# Nanobody mutants against gluconolactonase

Target, a bacterial gluconolactonase (possibly a single domain of it): MVNGRDFAKLEFGVPDGLRVDAKGHVWCSGGEAVHVFHPDGTLLGRIRVPEEVANLCFGGPRGNRLFIAATTSVYAIYVNAKAPS

Starting design, a nanobody numbered sequentially along its chain: DVQLVESGGGLVQPGGSLRLSCAASGRTFSTYTFGWFRQAPGKEREFVVAISSSGVTNDAVSLEGRFTISRDNAKNTVYLQINSLRPEDTAVYYCASIETPLTFEGGAADLYPYWGQGTLVTVSS

A model of the two together, with the target as the first chain:
């Protein structure tokens, strides 16, 4: 990988799943959170989840419902982001 | 849909205090997280503070706790108390919201689908 480089480092947790939305933001599981990164790797924020997050995906009829798979539960929220077309 | 209308901006002196209001209408207020953002002239919009549907707050560390958010579910209104105002606090302040039972850290503005028009706060230099 000639042009490879670290994109971002999680402050905590281990990345297990990620999705990229239509604007290029990276939504990544890590510990008890989903970390949201700008395309340049800057941390924009986190969604706190009360248990370890295993994976996530965008779904719903308009693609803007984020499903978060955690240890015992699946959480769902509508966000201002969606999967690429 | 949720509509948000900010009010309470104006001209204030340094060291003063100001309380901004964000009136929310539409679907159930109590299930929404609200955030305050601001945008100073020539700068990018920045996160100020947020309050979850359960009342958990988080604020931008750089603002040193001078900004306090509260909510009144009976009046469908969110407040921002700004204390010890400084000239660098001059900005348009925006209220934003998202329906979620989860809490957030930081201010990813793209998390928030609903935004108000903003209210201008000017701190005289």
């Amino acid at each position: 990988m000639v042009n490879g480089r670290d994109f971002a480092k999680l402050e905590f947790g281990v990345p297990d799943g990620l999705r990229v939305d239509a604007k290029g933001h990276v939504w990544c599981s890590g510990g008890e959170a989903v970390h949201v990164f700008h395309p340049d790797g800057t941390l924009l924020g986190r969604i706190r989840v009360p248990e370890e997050v295993a994976n996530l995906c965008f779904g719903g009829p308009r693609g803007n419902r984020l499903f978060i798979a955690a240890t015992t539960s699946v959480y769902a929220i509508y966000v201002n982001a969606k999967a690429p077309s | 849909d949720v509509q948000l209308v900010e009010s309470g901006g104006g001209l204030v002196q340094p060291g003063g205090s100001l309380r901004l209001s964000c009136a929310a209408s539409g679907r159930t207020f109590s299930t929404y997280t609200f955030g305050w953002f601001r945008q100073a002239p020539g700068k990018e919009r920045e996160f100020v503070v947020a309050i979850s549907s359960s009342g958990v707050t988080n604020d931008a560390v750089s603002l040193e706790g001078r900004f306090t958010i509260s909510r009144d579910n009976a009046k469908n209104t969110v407040y921002l108390q700004i204390n010890s105002l400084r000239p660098e606090d001059t900005a348009v302040y925006y209220c934003a919201s998202i329906e979620t039972p989860l809490t957030f850290e930081g201010g990813a503005a793209d998390l928030y689908p609903y935004w108000g028009q903003g209210t201008l706060v000017t701190v005289s230099s």

All structures and binding outcomes below are computed, read from a model's view of the interface; none is measured.

## 1. L102->F and A108->G

Computed for L102->F with A108->G: weaker predicted binding to the target, by a plain margin. Both positions sit in CDR3, the nanobody's longest loop. In the starting design, L102 lies against the target's I47, V49 and Y75, and A108 rests on the target's L44. F102 keeps those three neighbors and adds R48, P50 and I77. G108 gives up its side-chain contact but forms a backbone-to-backbone hydrogen bond with L44, and D110 gains one with A81. The mutant has more contacts and still loses, so the contacts don't explain the result. The starting design remains the best design so far.

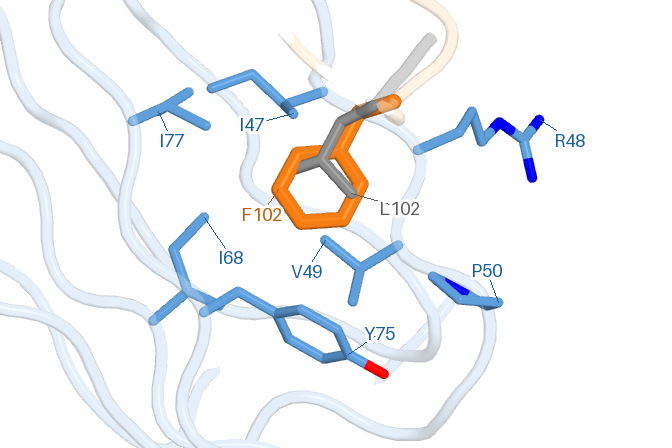
L102->F beside the target's I47, V49, P50, Y75 and I77, with the old side chain gray, the new one orange and the target's residues blue. In every panel, a dashed line is a polar contact in that particular model; the discussion ignores those that don't recur across predictions.

## 2. G106->W

Consider G106->W, which is predicted to worsen binding by a large margin. G106 is in the middle of CDR3 and only grazes the target's L44. With tryptophan there, the model finds no placement it trusts, so there are no new contacts to read. Glycine has no side chain and tryptophan has the largest of all, so crowding is a likely reason. The starting design is still the one to beat.

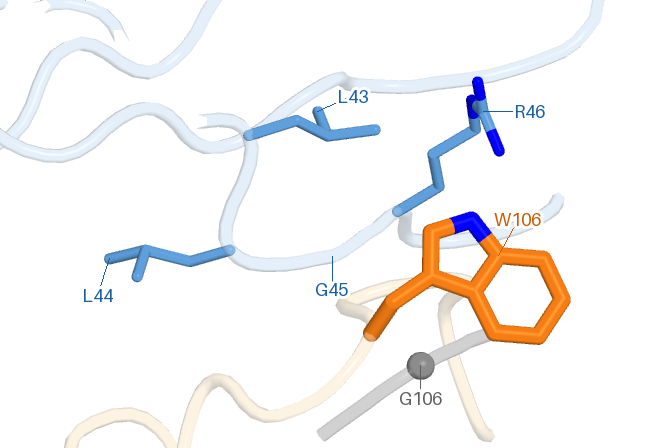
G106->W laid onto the earlier design's pose, near the target's L43, L44, G45 and R46.

## 3. L102->F and L111->R

The predicted binding outcome for L102->F with L111->R, with the best design so far as the point of comparison, is a plain loss. L102 touches the target's I47, V49 and Y75; L111, near the end of CDR3, touches the target's W27 and I47. Neither F102 nor R111 gets a reliable position in the model. Arginine puts a positive charge where leucine met two apolar side chains, which may be part of the cost, but the two edits can't be separated. The starting design stays in place.

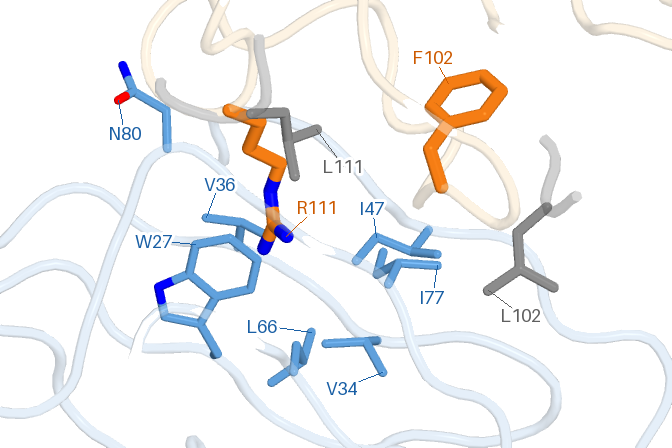
L102->F and L111->R laid onto the earlier design's pose, near the target's W27, V36, I47 and I77.

## 4. D110->F and L111->P

The pair D110->F and L111->P is worth a look, because it is predicted to impair binding to the target severely. D110, in CDR3, makes a salt bridge with the target's K23, a hydrogen bond to H25 and a backbone-to-backbone hydrogen bond with N80. Its neighbor L111 covers W27 and I47. The mutant's pose is too uncertain to show what replaces any of this. Proline is more rigid than leucine and may disturb the loop, though the phenylalanine beside it could matter as much. Nothing is carried forward.

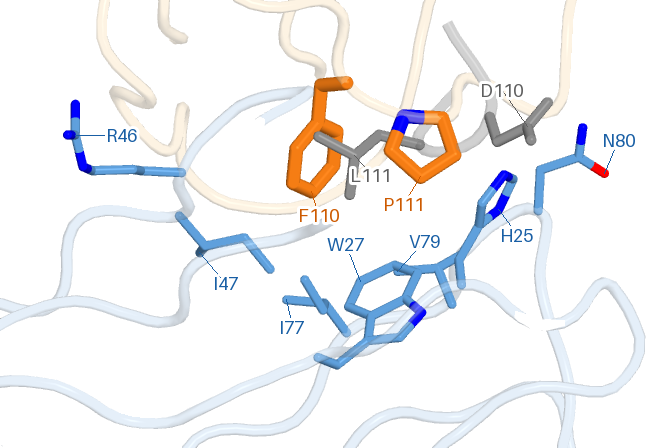
D110->F and L111->P laid onto the earlier design's pose, near the target's H25, W27, I47 and N80.

## 5. F104->Y and L111->K

Computed for F104->Y with L111->K: far weaker predicted binding to the target. Both CDR3 side chains rest on the target's I47, and L111 reaches W27 as well. The model can't place either replacement with confidence. Lysine brings a charge to an apolar contact and tyrosine brings a hydroxyl group; either could hurt, and this mutant doesn't say which does. The best design so far is still the starting one.

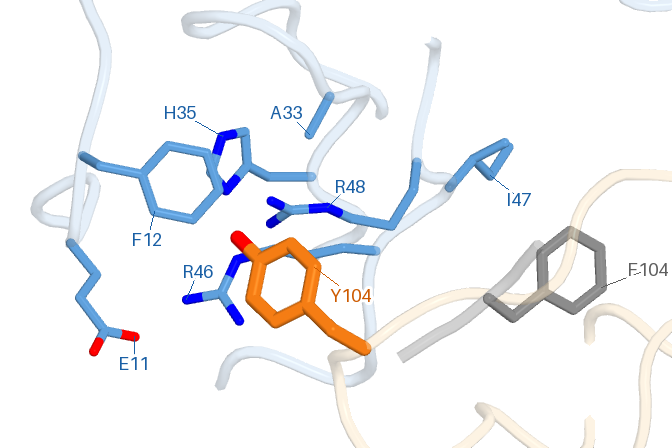
F104->Y laid onto the earlier design's pose, near the target's R46, I47 and R48.

## 6. I98->M and F104->L

Consider I98->M with F104->L, which is predicted to worsen binding by a plain margin. I98, at the start of CDR3, has only marginal contact with the target's Y78 and V79, while F104 sits on I47. In the mutant, M98 settles against the target's I77 and L104 keeps I47. Every side chain involved is apolar and no listed contact of substance disappears, so the contacts leave this loss unexplained. The starting design holds its place.

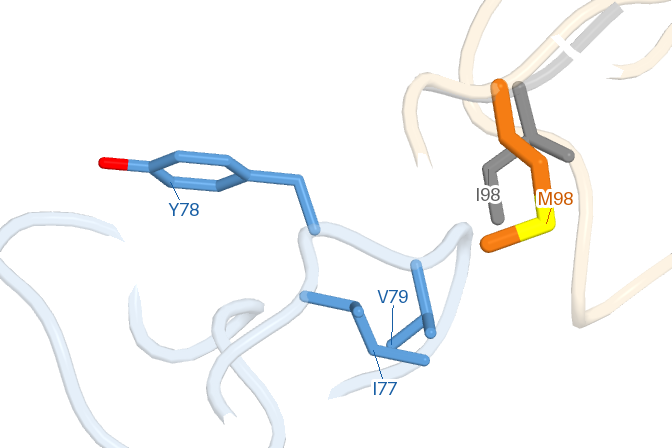
I98->M beside the target's I77, Y78 and V79.

## 7. L111->F

The predicted binding outcome for L111->F, with the best design so far as the point of comparison, is a plain gain. L111 covers the target's W27 and I47. F111 keeps both and extends to V36, G45 and R46, while the binder's E105 now also rests against R46. The likely reason is size: a larger apolar ring covers more of this mostly apolar patch. This is a single edit, so the predicted gain belongs to it. The mutant becomes the best design so far, and F111 is carried forward.

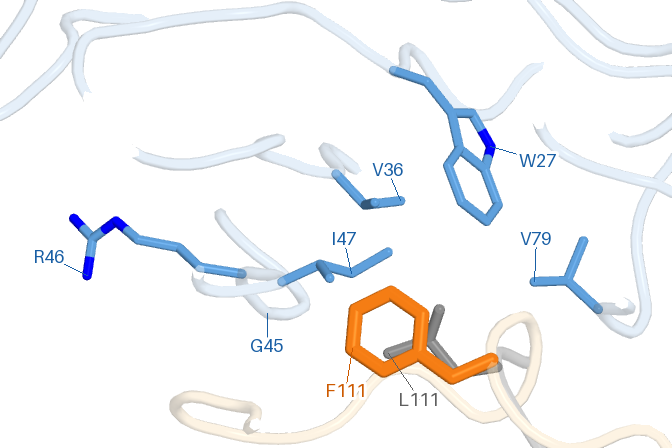
L111->F beside the target's W27, V36, G45, R46 and I47.

## 8. A108->V and D110->T

The pair A108->V and D110->T is worth a look, because it is predicted to impair binding to the target by a large margin. A108 rests on the target's L44. D110 holds its salt bridge with K23 and its hydrogen bonds to H25 and N80, and it lies against H25 and W27, but it is also close to D21, which carries the same negative charge. No dependable pose emerges for V108 or T110, so the contacts can't show which edit does the damage. The design with F111 remains the best.

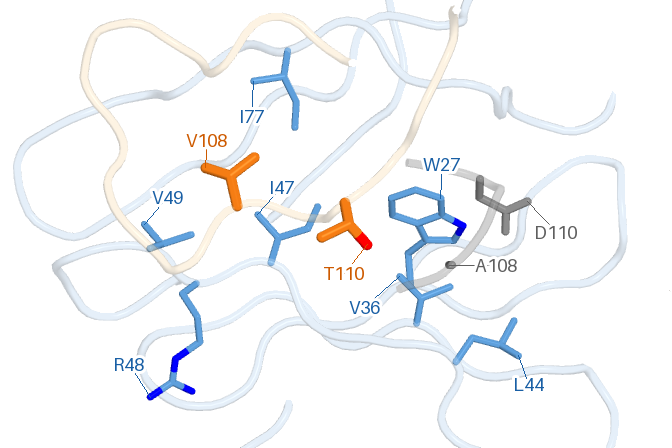
A108->V and D110->T laid onto the earlier design's pose, near the target's W27, V36, L44 and I47.

## 9. P113->N

Computed for P113->N: weaker predicted binding to the target, by a plain margin. P113, at the far end of CDR3, rests on the target's V79. N113 still does, and its side chain adds hydrogen bonds to the backbone of Y78 and N80. Elsewhere, the binder's E105 lets go of R46, and D110 trades H25 for A81. The new hydrogen bonds evidently don't pay for the change in this model; a polar side chain may simply suit V79 less well than proline. The best design so far keeps P113.

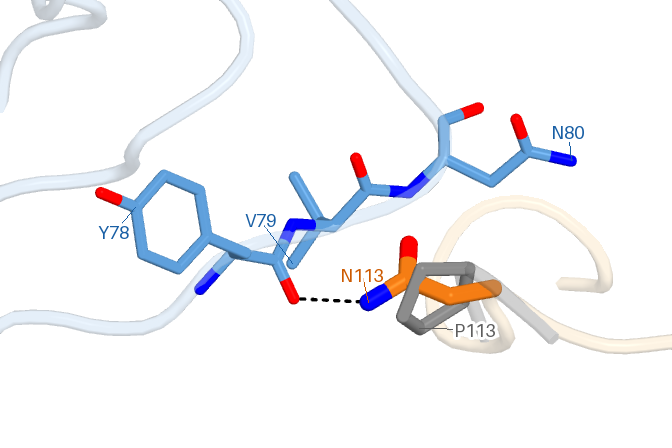
P113->N beside the target's Y78, V79 and N80.

## 10. F104->L and D110->A

Consider F104->L with D110->A, which is predicted to improve binding by a plain margin. L104 keeps the contact with the target's I47. A110 gives up the salt bridge with K23 and the hydrogen bond to H25, but keeps W27 and the backbone hydrogen bond with N80. Around them, the binder's framework residue E44 gains a hydrogen bond to H38, A108 reaches V36 and the backbone of Y112 bonds to N80, while E105 loses R46. Removing a negative charge from beside the target's D21 may help, but the pair can't be split. Both edits are carried forward in the new best design so far.

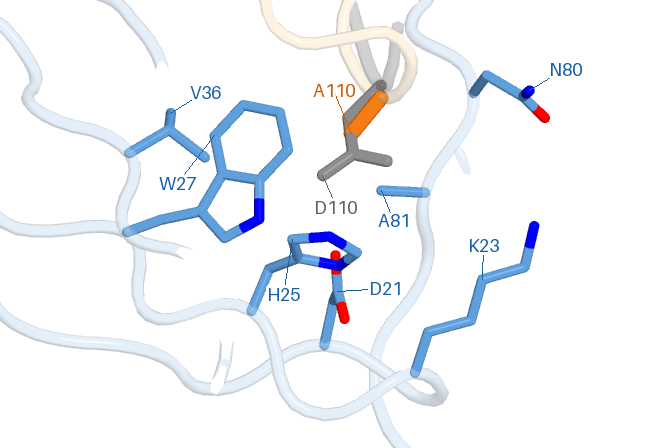
D110->A beside the target's D21, K23, H25, W27 and N80.

## 11. I98->K and F111->Y

The predicted binding outcome for I98->K with F111->Y, with the best design so far as the point of comparison, is a large loss. I98 skims the target's I77, Y78 and V79, and F111 covers W27, V36, G45, R46 and I47. The model is unsure where either new side chain goes. Lysine adds a charge near apolar residues and tyrosine adds a polar group to the ring at 111; both are plausible costs, and neither is isolated. I98 and F111 stay.

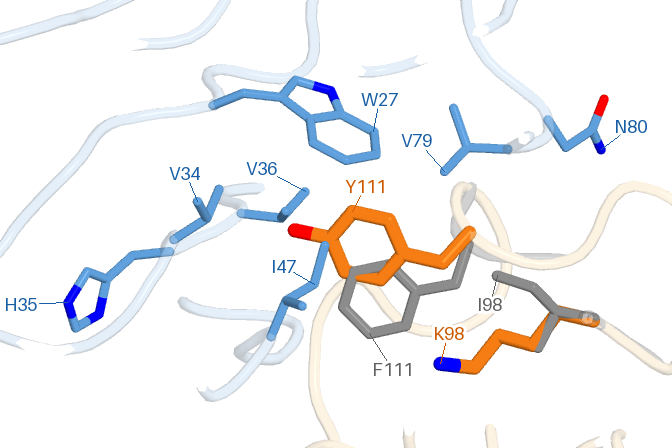
I98->K and F111->Y laid onto the earlier design's pose, near the target's W27, V36, I47 and V79.

## 12. L104->Y

L104->Y is worth a look, because it is predicted to impair binding to the target by a large margin. This edit stands alone. Y104 still rests on the target's I47, as L104 does, but A108 loses V36 and the backbone of Y112 loses its hydrogen bond to N80. Tyrosine is bulkier than leucine and carries a hydroxyl group, which probably makes it a poorer neighbor for I47. The best design so far keeps L104.

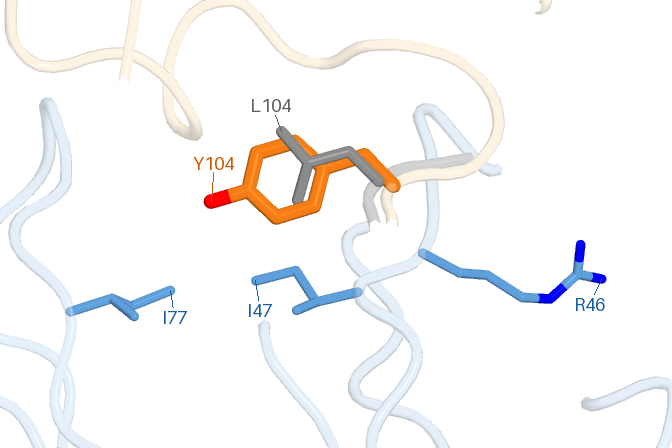
L104->Y beside the target's R46, I47 and I77.

## 13. F111->D and Y112->N

Computed for F111->D with Y112->N: far weaker predicted binding to the target. F111 covers the patch from W27 to I47, and Y112 contributes a hydrogen bond from its backbone to the target's N80. Neither D111 nor N112 can be located reliably. Aspartate swaps a large apolar ring for a small charged group, a likely reason for much of the loss, although Y112->N may add to it. Neither edit is kept.

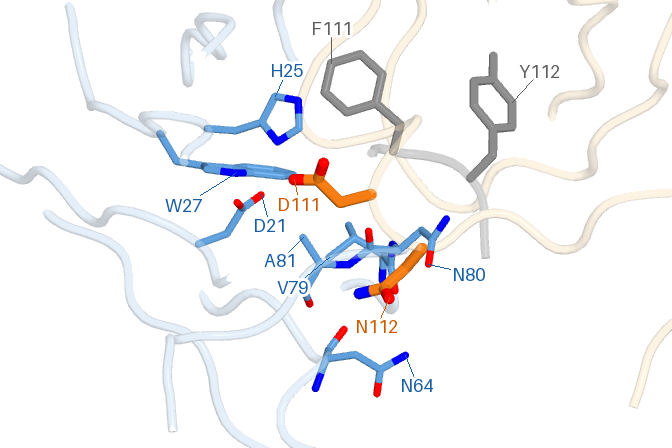
F111->D and Y112->N laid onto the earlier design's pose, near the target's D21, H25, W27, V79 and N80.

## 14. I98->L and L104->I

Consider I98->L with L104->I, which is predicted to leave binding about where it was. L98 still only brushes the target's I77 and Y78, and I104 still rests on I47. Two other CDR3 residues pick up contacts, T100 with I77 and T103 with R48. Leucine and isoleucine are alike in size and both apolar, which fits the even result. With no predicted gain, the best design so far is unchanged.

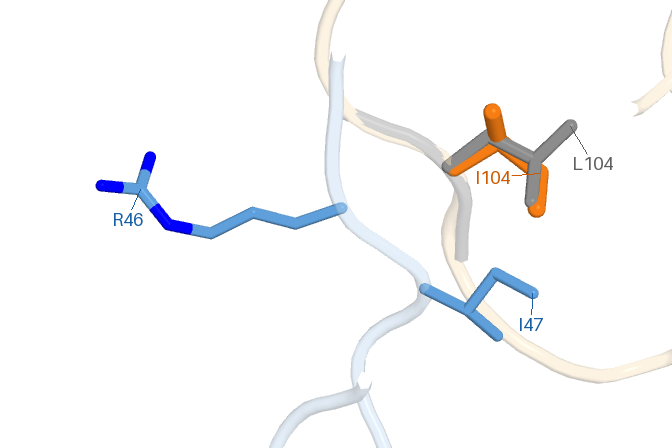
L104->I beside the target's R46 and I47.

## 15. S52->N and A109->L

The predicted binding outcome for S52->N with A109->L, with the best design so far as the point of comparison, is a wash. S52 is in CDR2 and has no lasting contact with the target, before or after. A109, in CDR3, only skirts the target's N80, and L109 does the same. The mutant loses the hydrogen bond from E44 to H38 and the contact between A108 and V36, apparently at little cost. The best design so far stands.

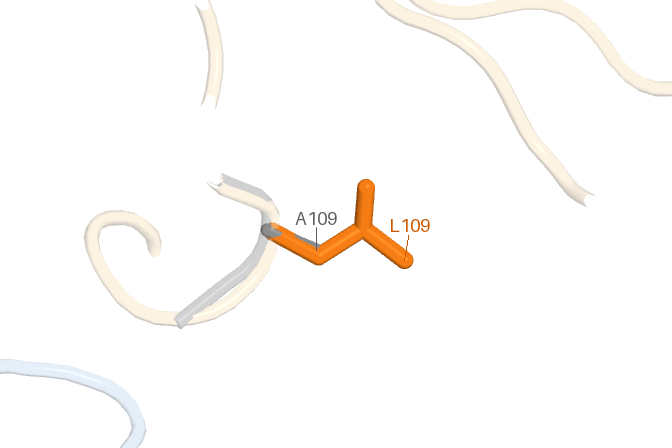
A109->L, with no target residue close enough to be drawn.

## 16. L102->V and L104->N

The pair L102->V and L104->N is worth a look, because it is predicted to impair binding to the target by a large margin. V102 keeps all of L102's contacts: I47, V49 and Y75. N104 has only fleeting contact with R46, I47 and R48, where L104 sat firmly on I47. The hydrogen bonds from E44 to H38 and from Y112's backbone to N80 also go. A polar side chain facing I47 is the likelier culprit, though the edits arrive together. Both leucines remain.

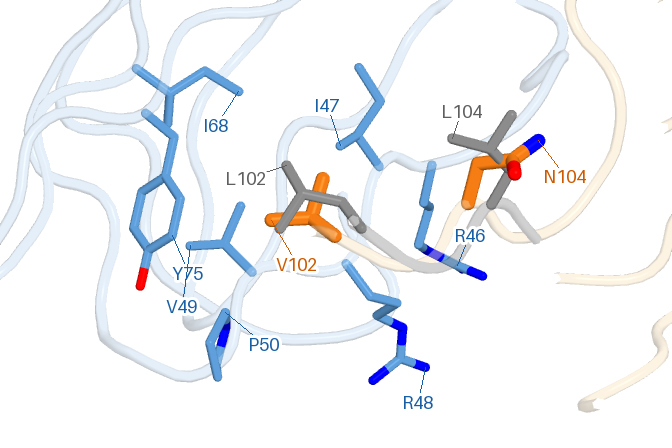
L102->V and L104->N beside the target's I47, R48, V49 and Y75.

## 17. T28->D

Computed for T28->D: essentially unaltered predicted binding to the target. T28 is in CDR1 and has no steady contact with the target, and D28 has none either. A new charge this far from the interface has little to act on, which probably explains the result. The best design so far keeps T28.

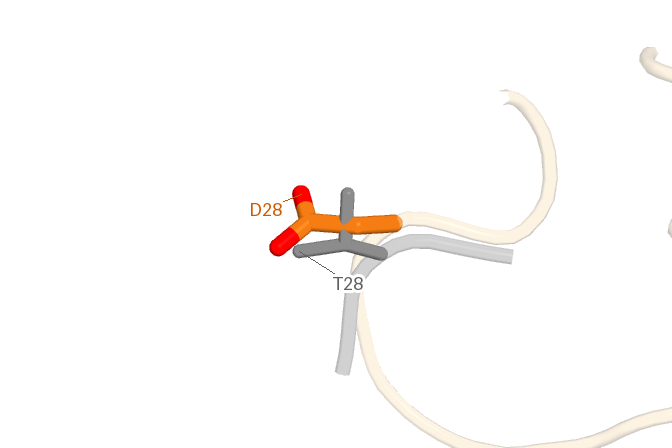
T28->D, with no target residue close enough to be drawn.

## 18. T103->W and F111->S

Consider T103->W with F111->S, which is predicted to worsen binding by a large margin. T103 makes a backbone-to-backbone hydrogen bond with the target's R48, and F111 covers W27, V36, G45, R46 and I47. In the mutant the whole binder sits differently: W103 lies against N80, and S111 has no lasting contact. Serine is too small and polar to replace the ring at 111, which may be why the old pose is lost, but the tryptophan could also contribute. The edits are dropped.

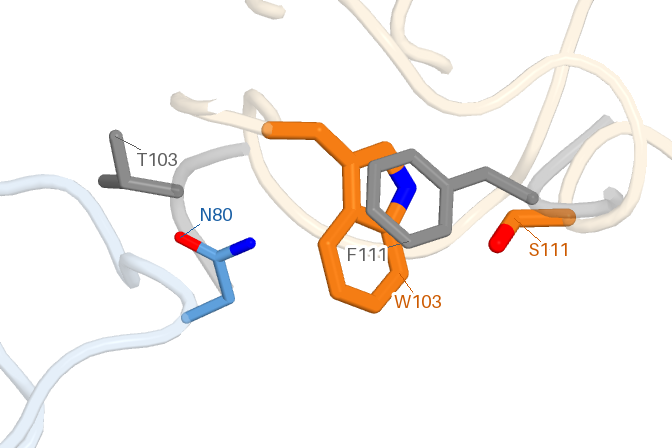
T103->W and F111->S near the target's N80, with the old binder laid onto the new pose.

## The best design overall

The best design is the one from mutant 10, which differs from the start by F104->L, D110->A and L111->F. It is predicted to bind far better than the starting design, with a confidently modelled interface.

Final design: DVQLVESGGGLVQPGGSLRLSCAASGRTFSTYTFGWFRQAPGKEREFVVAISSSGVTNDAVSLEGRFTISRDNAKNTVYLQINSLRPEDTAVYYCASIETPLTLEGGAAAFYPYWGQGTLVTVSS

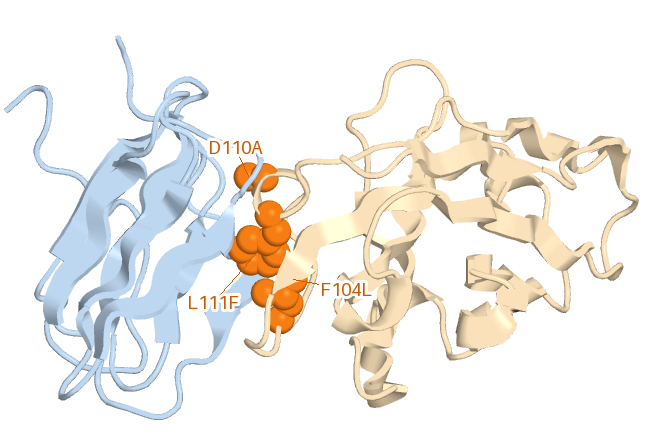
The whole final complex, with the target pale blue, the binder pale orange and the side chains that differ from the start shown as orange spheres.

## What this target wants from a binder

The predictions favor a CDR3 that lies along the target's strand from L44 to R48. Backbone hydrogen bonds link G107, E105 and T103 to L44, R46 and R48, and E105 adds a salt bridge with R48.

Position 111 matters most clearly. It wants a large apolar ring over W27, V36 and I47: phenylalanine beats leucine on its own, and every mutant with a charged or polar residue or proline there does worse, though always alongside a second edit.

Position 104 wants a modest apolar side chain on I47. Leucine serves well and isoleucine appears equivalent; tyrosine alone is predicted to be costly, and asparagine fails in a pair. Leucine at 102 covers I47, V49 and Y75. Phenylalanine there appears only in losing pairs, so more contacts are no guarantee.

Small residues suit the turn of the loop. G106 should not become tryptophan, and A108 is best left alone, although its glycine and valine versions were only tried in pairs. Alanine at 110 belongs to the best design even without the salt bridge to K23, but its own share of the gain is unknown. P113 is preferred over asparagine against V79.

The predictions advise against putting charge or polarity on the apolar patch, and against counting on added hydrogen bonds to make up for a poorer fit. Edits away from the interface, such as T28->D, are expected to change little.